User: The target is FlgN protein from Proteiniclasticum.

Target sequence: MKSRIELLKEKRNLLLEAFEETQVDFKNPEECILAIAKNSGKIEEMKSLDEMLREMTSLSEEGERSLEEEIHKLLLGTKGNLEVIIKGLQKEKRVTTESMTDFARIKSIANSYVKTAQGPVFVDRDFE

Starting minibinder sequence: SEEEDEEEFNEIAKEPLELYKENPDPKVAEFLKDFAKFYAAITGAEEEAEEFEEELEEIMEEQ

Structure prediction before any mutation:
């Protein structure tokens, strides 16, 4: 089984990706929608990590405390990015069916890769 | 803290509902549900996200 430190590093890395991918132009609805679609696959992975971490005893090691502090900062940053995204979409008042079509397609692709349980490798390579 | 997180989600939750009411489309609802789930996964506000999804479903059934 993975150690608590390894699980914290995985959580930190997921949050770092989420933080970076939600740094979008809130005046651009397509970027905002894509940011959420790209991160839909992280929801299940985050829940799995949190469940495993909940079953573990917290240790007072310096490495764990440093990671937990970093995780907290990334949580706050990503939360702030999400708040900006939804407030921006509401202010634009033009979330059209066209803008949402890409969300459903991208989410369907992401969910398909998650169900095969090998990761989003194909999506990342194609997207570059 | 936790009190700040709850109040902020409650405020942010009203904006997505208004967005759906202005754009009553299942694709918008799908986006808003995923937004709420993602927000909850990050903040721990899972009960608030469930309440939002239930409220959104009620509005969708009125369509």
């Amino acid at each position: 089984m993975k150690s608590r430190i390894e699980l914290l590093k995985e959580k930190r890395n997921l949050l770092l990706e989420a933080f970076e991918e939600t740094q979008v132009d809130f005046k651009n609805p397509e970027e905002c929608i894509l940011a959420i679609a790209k991160n839909s696959g992280k929801i299940e992975e985050m829940k799995s990590l949190d469940e495993m971490l909940r079953e573990m005893t917290s240790l007072s090691e310096e490495g764990e405390r440093s990671l937990e502090e970093e995780i907290h900062k990334l949580l706050l940053g990503t939360k702030g990015n999400l708040e900006v995204i939804i407030k921006g979409l509401q202010k634009e008042k033009r979330v059209t069916t066209e803008s949402m079509t890409d969300f459903a397609r991208i989410k369907s692709i992401a969910n398909s890769y998650v169900k095969t349980a090998q990761g989003p490798v194909f999506v990342d390579r194609d997207f570059e | 803290s936790e009190e700040e997180d709850e109040e902020e989600f409650n405020e942010i939750a009203k904006e997505p509902l208004e967005l759906y009411k202005e754009n009553p489309d299942p694709k918008v609802a799908e986006f808003l549900k995923d937004f709420a789930k993602f927000y909850a996964a990050i903040t721990g506000a899972e009960e608030e996200a469930e309440e939002f999804e239930e409220e959104l479903e009620e509005i969708m059934e009125e369509q």

Advisor: Every structure and outcome here is a computed prediction, not a measurement.

User: Is L32A+F35H an upgrade over the starting design?

Advisor: No, it's predicted to be a large downgrade. In the binder's second helix, Phe35 rests against the target's Ile36, Leu82 and Ile86, while Leu32 only grazes Ile86. The variant has no reliable placement. A polar histidine may suit that greasy patch poorly, though shortening Leu32 could also matter. The starting design remains the template.

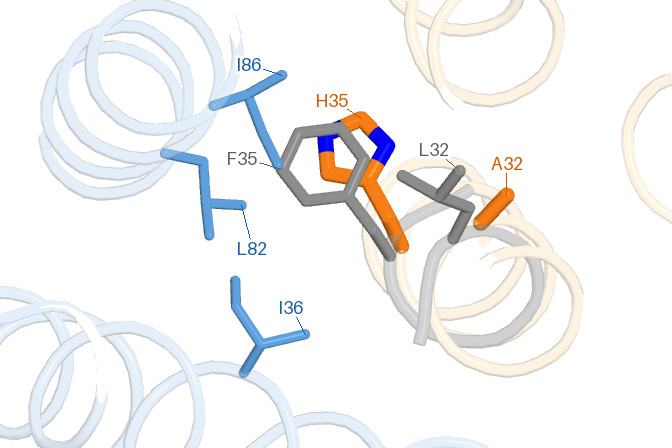
F35H+L32A is shown near the target's Ile36, Leu82 and Ile86, with old side chains gray, new ones orange and target residues blue. Each close-up shows one of several predicted models, with close polar atoms joined by dashes; the discussion ignores those that don't recur across predictions.

User: Would E30M+F31Y+L32K likely compromise the binder's hold?

Advisor: Yes, the predicted hold weakens severely. The binder's Phe31 nestles among the target's Ile33, Ile36, Leu89, Met100 and Phe103, and Glu30 forms a salt bridge with target Lys107. These substitutions remove that acid, add a hydroxyl in nonpolar surroundings and put a charge at position 32. Any could explain why no convincing complex emerges.

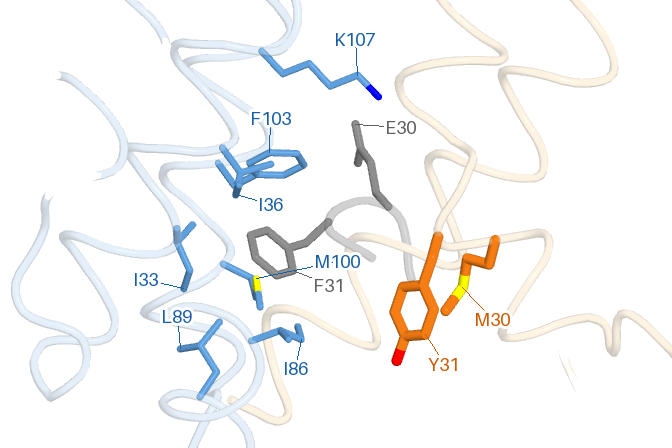
F31Y+E30M is overlaid on the earlier pose, near the target's Ile33, Ile36, Met100, Phe103 and Lys107.

User: Before I order E15R+F38Y+Y39W, does it hurt binding?

Advisor: Yes, predicted binding suffers badly. In the template, Glu15 lies against target Lys87, Phe38 meets Asn39, Ile43 and Leu82, and Tyr39 hydrogen-bonds to target Glu83. Arginine could repel Lys87, tryptophan lacks the bonding hydroxyl, and both rings grow. With no dependable pose, the cause stays open.

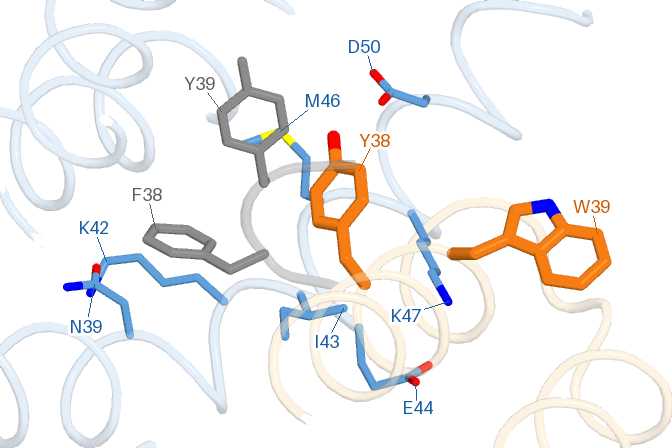
F38Y+Y39W is overlaid on the earlier pose, near the target's Asn39, Ile43 and Met46.

User: Does K27R+V28A+F31Y improve on the template?

Advisor: No, it's a steep predicted downgrade, without a trustworthy pose. The template's Val28 touches target Met100, which Lys27 merely brushes, and alanine offers less surface there. Both variants carrying Tyr31 fare badly, hinting that its nonpolar surroundings dislike a hydroxyl, but neither isolates it.

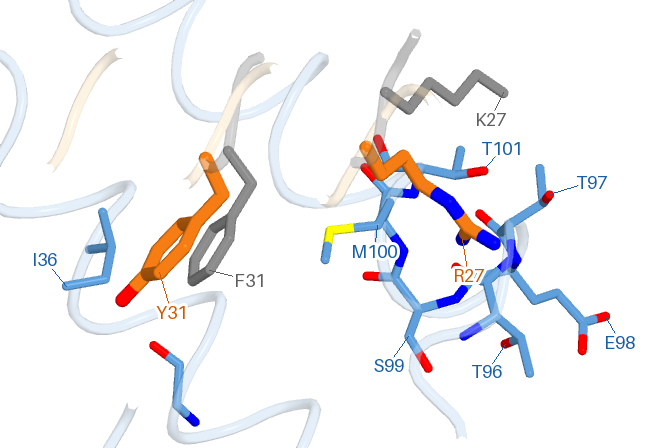
F31Y+K27R is overlaid on the earlier pose, near the target's Ile36, Met100 and Thr101.

User: Would I12Q+L19V loosen the binder's grip?

Advisor: Yes, probably by a lot, and the modelled placement becomes uncertain. In the binder's first helix, Ile12 leans on target Glu83, and Leu19 skims Ile86, Leu89 and Gln90. Such light contacts hardly explain the drop. Losing hydrophobic bulk might also unsettle the binder's own fold.

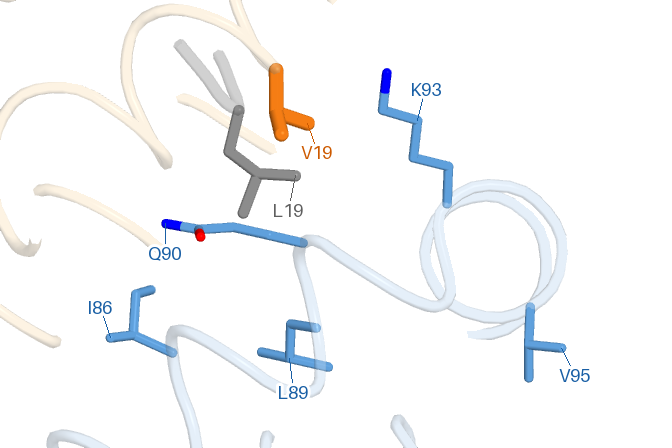
L19V is shown near the target's Ile86, Leu89 and Gln90.

User: Before E15I+A41Y goes on the order sheet, does it harm binding?

Advisor: No, it's predicted to help. Binder position 15 trades a contact with target Lys87 for Ile86 and Gln90. Tyr41 keeps alanine's contacts with target Ile43 and Met46, reaches Lys47 and hydrogen-bonds to Asp50. The binder's Asn23 also gains a hydrogen bond to the backbone of target Val95. Broader coverage plausibly helps, though the credit can't be divided. Both substitutions enter the template.

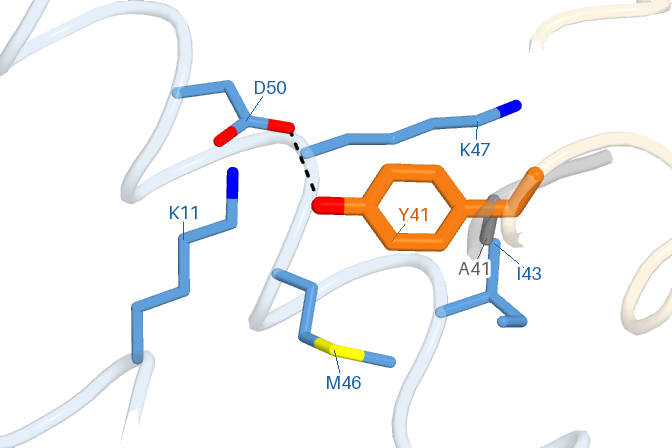
A41Y is shown with the target's Ile43, Met46, Lys47 and Asp50.

User: Is E8Q+F35S an upgrade on this template?

Advisor: No, it's a major downgrade in the prediction, with no settled pose. Glutamine gives up the salt bridge between binder Glu8 and target Lys79, although it also removes a charge near the target's acidic Glu83. Serine puts a polar group where Phe35 meets target Ile36, Leu82 and Ile86. Either substitution could be costly.

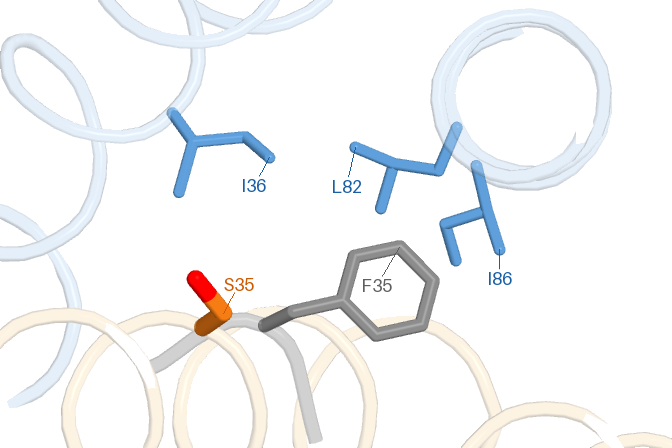
F35S is shown beside the target's Ile36, Leu82 and Ile86.

User: Would I12M+F35K compromise the hold?

Advisor: Yes, very likely and severely, since no credible complex is predicted. Methionine keeps binder position 12, beside target Glu83, hydrophobic. Lysine brings a charge to the nonpolar patch under Phe35. Burying a charge is expensive, so I suspect the lysine more.

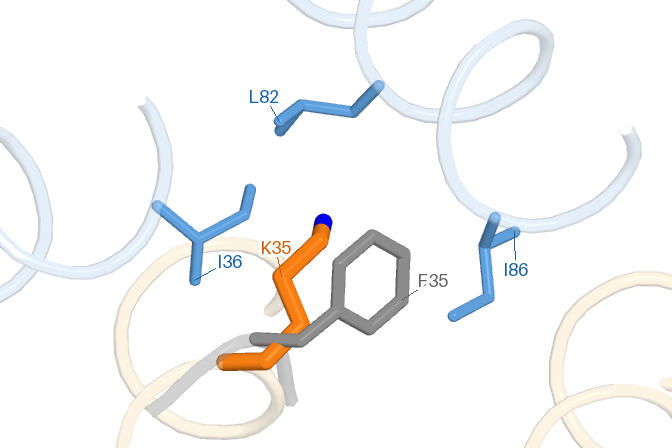
F35K is overlaid on the earlier pose, beside the target's Ile36, Leu82 and Ile86.

User: If I order I15S+F35D+I42Y, should I expect binding to suffer?

Advisor: Yes, predicted binding falls sharply, and the pose is unresolved. Serine strips away much of the surface Ile15 offers target Ile86 and Gln90. Aspartate puts a negative charge at position 35, and tyrosine may crowd the spot where Ile42 meets target Leu75, Thr78 and Lys79. The effects can't be separated.

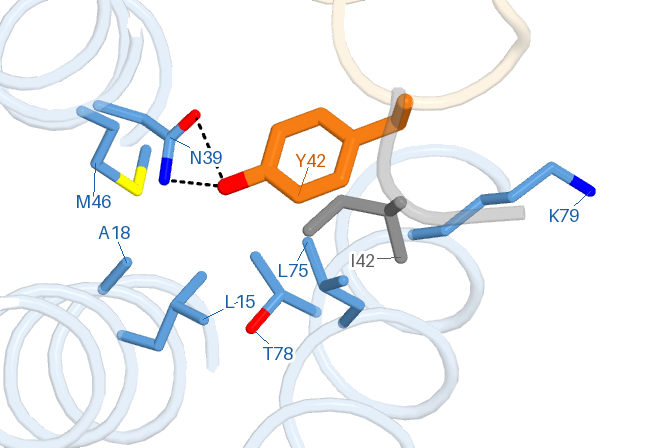
I42Y is shown near the target's Leu75, Thr78 and Lys79.

User: Is D25R+F38Y+Y41K better than the template?

Advisor: No, it's predicted to be far worse, lacking any firm placement. The binder's loop residue Asp25 hydrogen-bonds to target Thr97, and Tyr41 to Asp50, and both are replaced. Lys41 could pair with Asp50 but would also approach target Lys47. Tyr38 again accompanies a poor result, so its hydroxyl may fit badly near target Ile43 and Leu82.

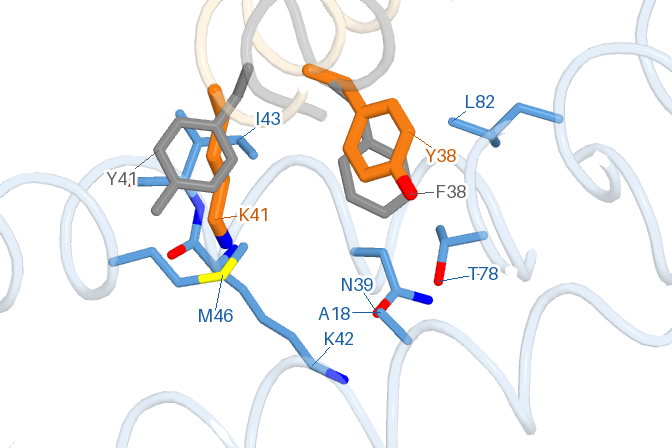
F38Y+Y41K is overlaid on the earlier pose, near the target's Asn39, Ile43, Met46 and Leu82.

User: Would P16L+L19F+F35A weaken the hold?

Advisor: Unlikely; the predicted hold tightens. Leu16 keeps proline's contact with target Ile86 and should suit a helix better. Phe19 retains target Val95 while exchanging Ile86 and Gln90 for Leu89 and Lys93. Ala35 touches only target Ile36, and the binder's Ile12 shifts from Glu83 to Ile86.

So position 35 can do without a ring, at least in this company. The larger residues at 16 and 19 may compensate, and alanine stays nonpolar, unlike the earlier replacements. All three substitutions carry forward.

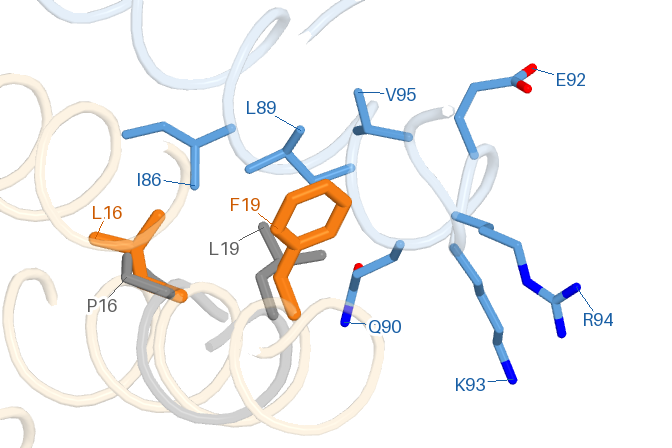
L19F+P16L is shown with the target's Ile86, Leu89, Lys93 and Val95.

User: Before I order F19I+F38H, does it hurt binding?

Advisor: No, it's predicted to be essentially neutral. Ile19 keeps target Leu89 and adds Gln90, but loses Lys93 and Val95. His38 preserves contacts with target Asn39, Ile43 and Leu82 while dropping Thr78. A compact ring may be an adequate stand-in on this partly polar surface. The template is unchanged.

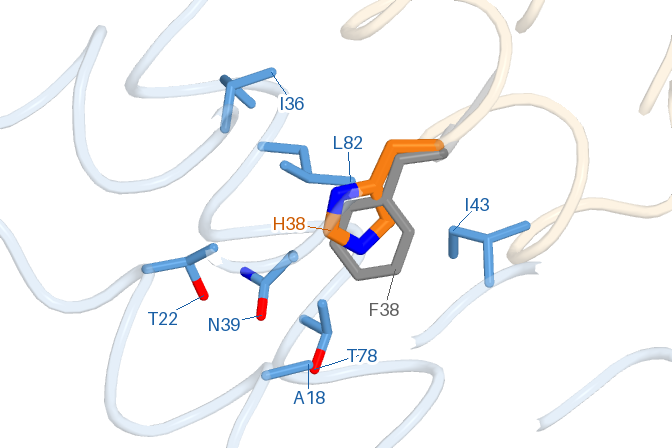
F38H is shown among the target's Asn39, Ile43, Thr78 and Leu82.

User: Is K27E+Y41E an upgrade?

Advisor: No, it's a sideways move in the prediction. Glu27 reaches target Met100, whereas Lys27 has no stable partner. Glu41 still touches target Met46 and Lys47, but replaces the hydrogen bond to Asp50 with a nearby like charge. Either that bond matters little or gains elsewhere offset it. Neither substitution is kept.

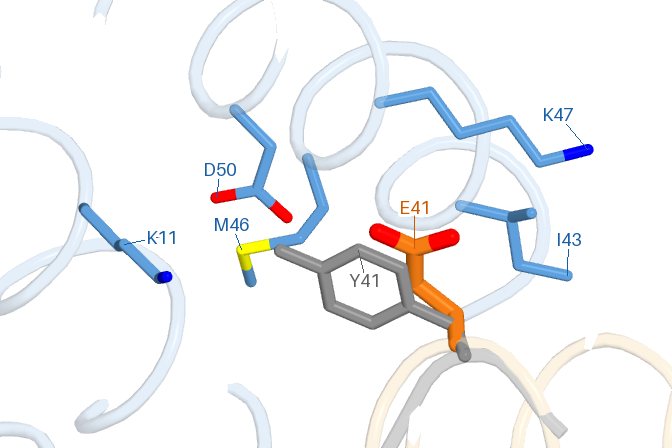
Y41E is shown near the target's Met46, Lys47 and Asp50.

User: Would D25S+K27L compromise the binder's hold?

Advisor: Unlikely; the hold is expected to strengthen. Binder position 25 has no lasting target contact before or after. Leu27 settles against target Met100, Phe31 regains that methionine, and Phe38 adds target Ala18 and Thr22. Glu27 also reaches Met100 without an overall gain, so leucine's hydrophobic match may be what counts, though Ser25 could contribute. Both join the template.

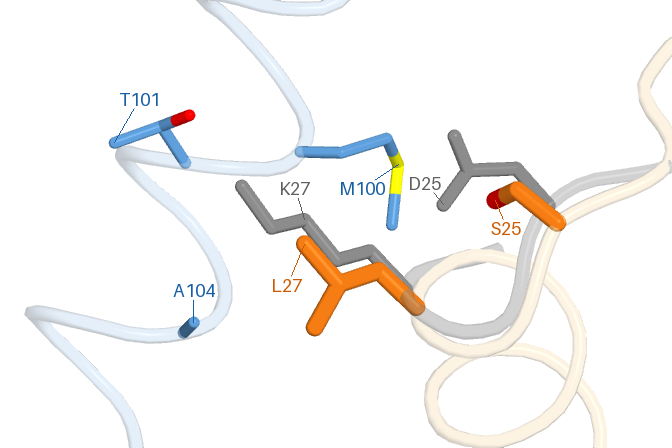
K27L+D25S is shown near the target's Met100, Thr101 and Ala104.

User: Does I15V+I42M hurt binding, if it goes on my order sheet?

Advisor: No, predicted binding stays about level. Val15 holds target Ile86 and Gln90 but loses Lys87. Met42 keeps target Leu75, Thr78 and Lys79 and extends to Leu15. Both sites seem to tolerate a similar hydrophobic side chain, and the template stays as it is.

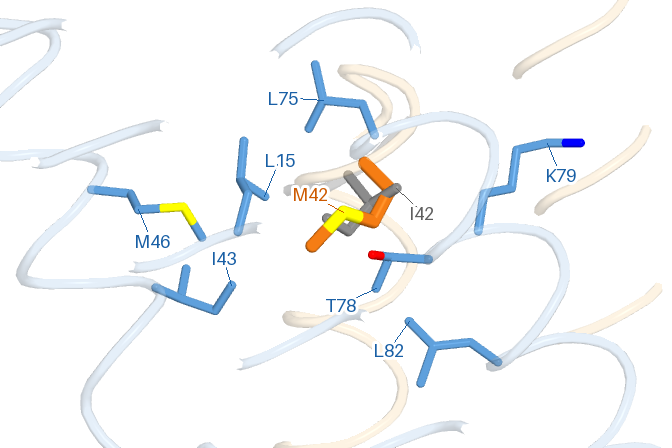
I42M is shown with the target's Leu15, Leu75, Thr78 and Lys79.

User: Is E11L+E30Y+D34S an improvement?

Advisor: No, it's a large predicted downgrade. The binder's Glu30 and Asp34 each form a salt bridge with target Lys107, and both bridges vanish. Tyr30 and Ser34 make only glancing contacts, including with target Ser40. Position 11 goes from grazing target Lys87 to no consistent contact, so the lost charge pairing is the likelier cause.

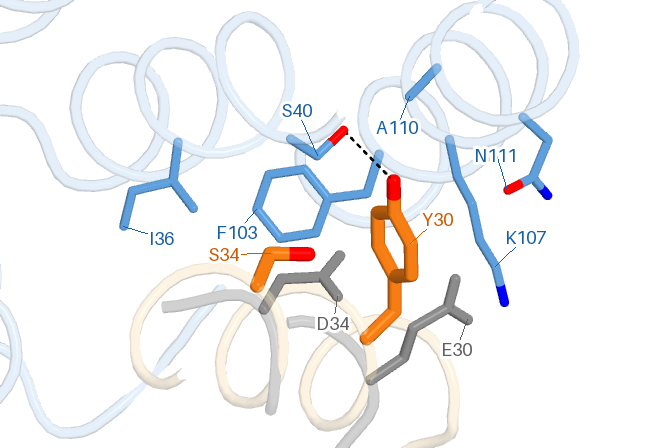
E30Y+D34S is shown near the target's Ser40, Phe103 and Lys107.

User: Would F31M+D34K undermine the hold?

Advisor: Yes, heavily in the prediction, and the binder shifts position. Met31 only skims target Ile33, Leu34 and Ala37, giving up phenylalanine's close fit. Lys34 loses the bridge to target Lys107, which it would tend to repel, and lies against Ala37, Ser40 and Tyr113. The binder's Leu27 also leaves Met100. Losing the ring and reversing the charge could each dislodge this region.

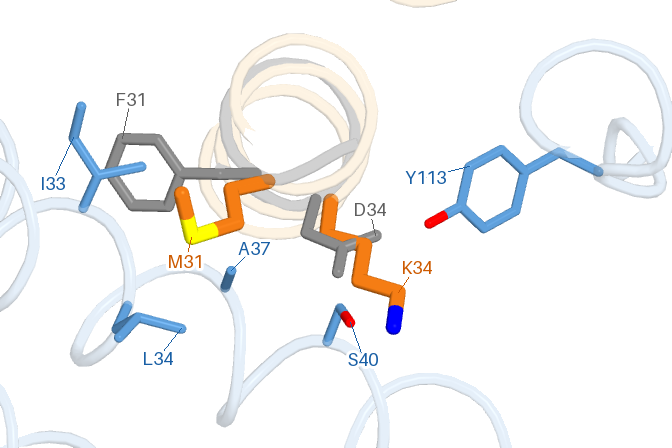
F31M+D34K is shown with the old binder overlaid on the new pose, near the target's Ile33, Ala37, Ser40 and Tyr113.

User: Before I order I12F+F31I+F38L, does binding suffer?

Advisor: Yes, it's predicted to weaken. Phe12 adds target Leu82 to its Ile86 contact, but Ile31 loses Leu89 and Met100 while gaining Ala37, and Leu38 retains only Ile43 and Leu82. The binder's Glu30 also loses its salt bridge. Aliphatic side chains seem to fill these sites less well than rings, although no substitution is isolated.

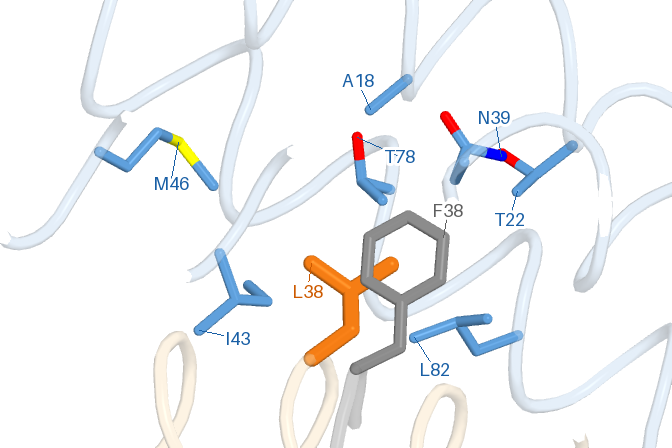
F38L is shown near the target's Ala18, Thr22, Asn39, Ile43, Thr78 and Leu82.

User: Which design comes out best, and what does this target want?

Advisor: The template from step 14 is best, with a confident modelled interface and much better predicted binding than the start. It carries E15I+P16L+L19F+D25S+K27L+F35A+A41Y.

Final sequence: SEEEDEEEFNEIAKILLEFYKENPSPLVAEFLKDAAKFYAYITGAEEEAEEFEEELEEIMEEQ

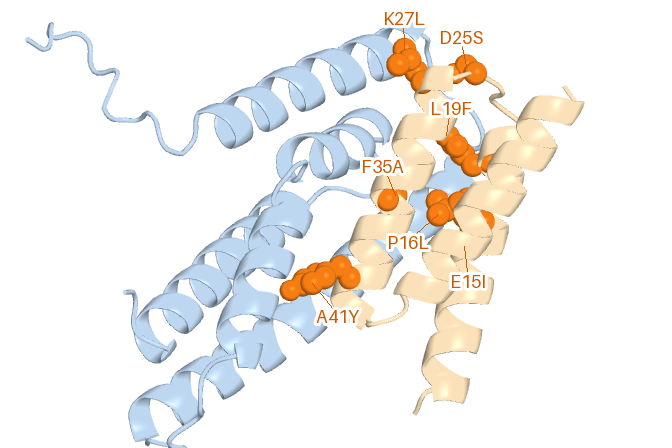
The final complex shows the target in pale blue and the binder in pale orange, with side chains that differ from the start as orange spheres.

The predictions favor a broad hydrophobic face spanning the binder's first two helices. Phe31 fills the site formed by target Ile33, Ile36, Leu89, Met100 and Phe103, with Leu27 and Val28 covering Met100. Position 38 prefers phenylalanine, or tolerates histidine, near target Asn39, Ile43 and Leu82. Nonpolar residues at 12, 15 and 16 cover target Ile86, Phe19 reaches Leu89 and Val95, and isoleucine or methionine at 42 meets Leu75. Alanine suffices at 35 alongside Leu16 and Phe19.

Around that face, they favor acids at binder positions 30 and 34 for target Lys107. The best design also pairs Glu8 with target Lys79 and hydrogen-bonds Tyr39 to Glu83 and Tyr41 to Asp50, though the last bond appears dispensable.

They disfavor polar or charged residues at 35, replacing Phe31, tyrosine or leucine at 38, and removing the acids facing Lys107. Because every step combines substitutions, these preferences remain inferences.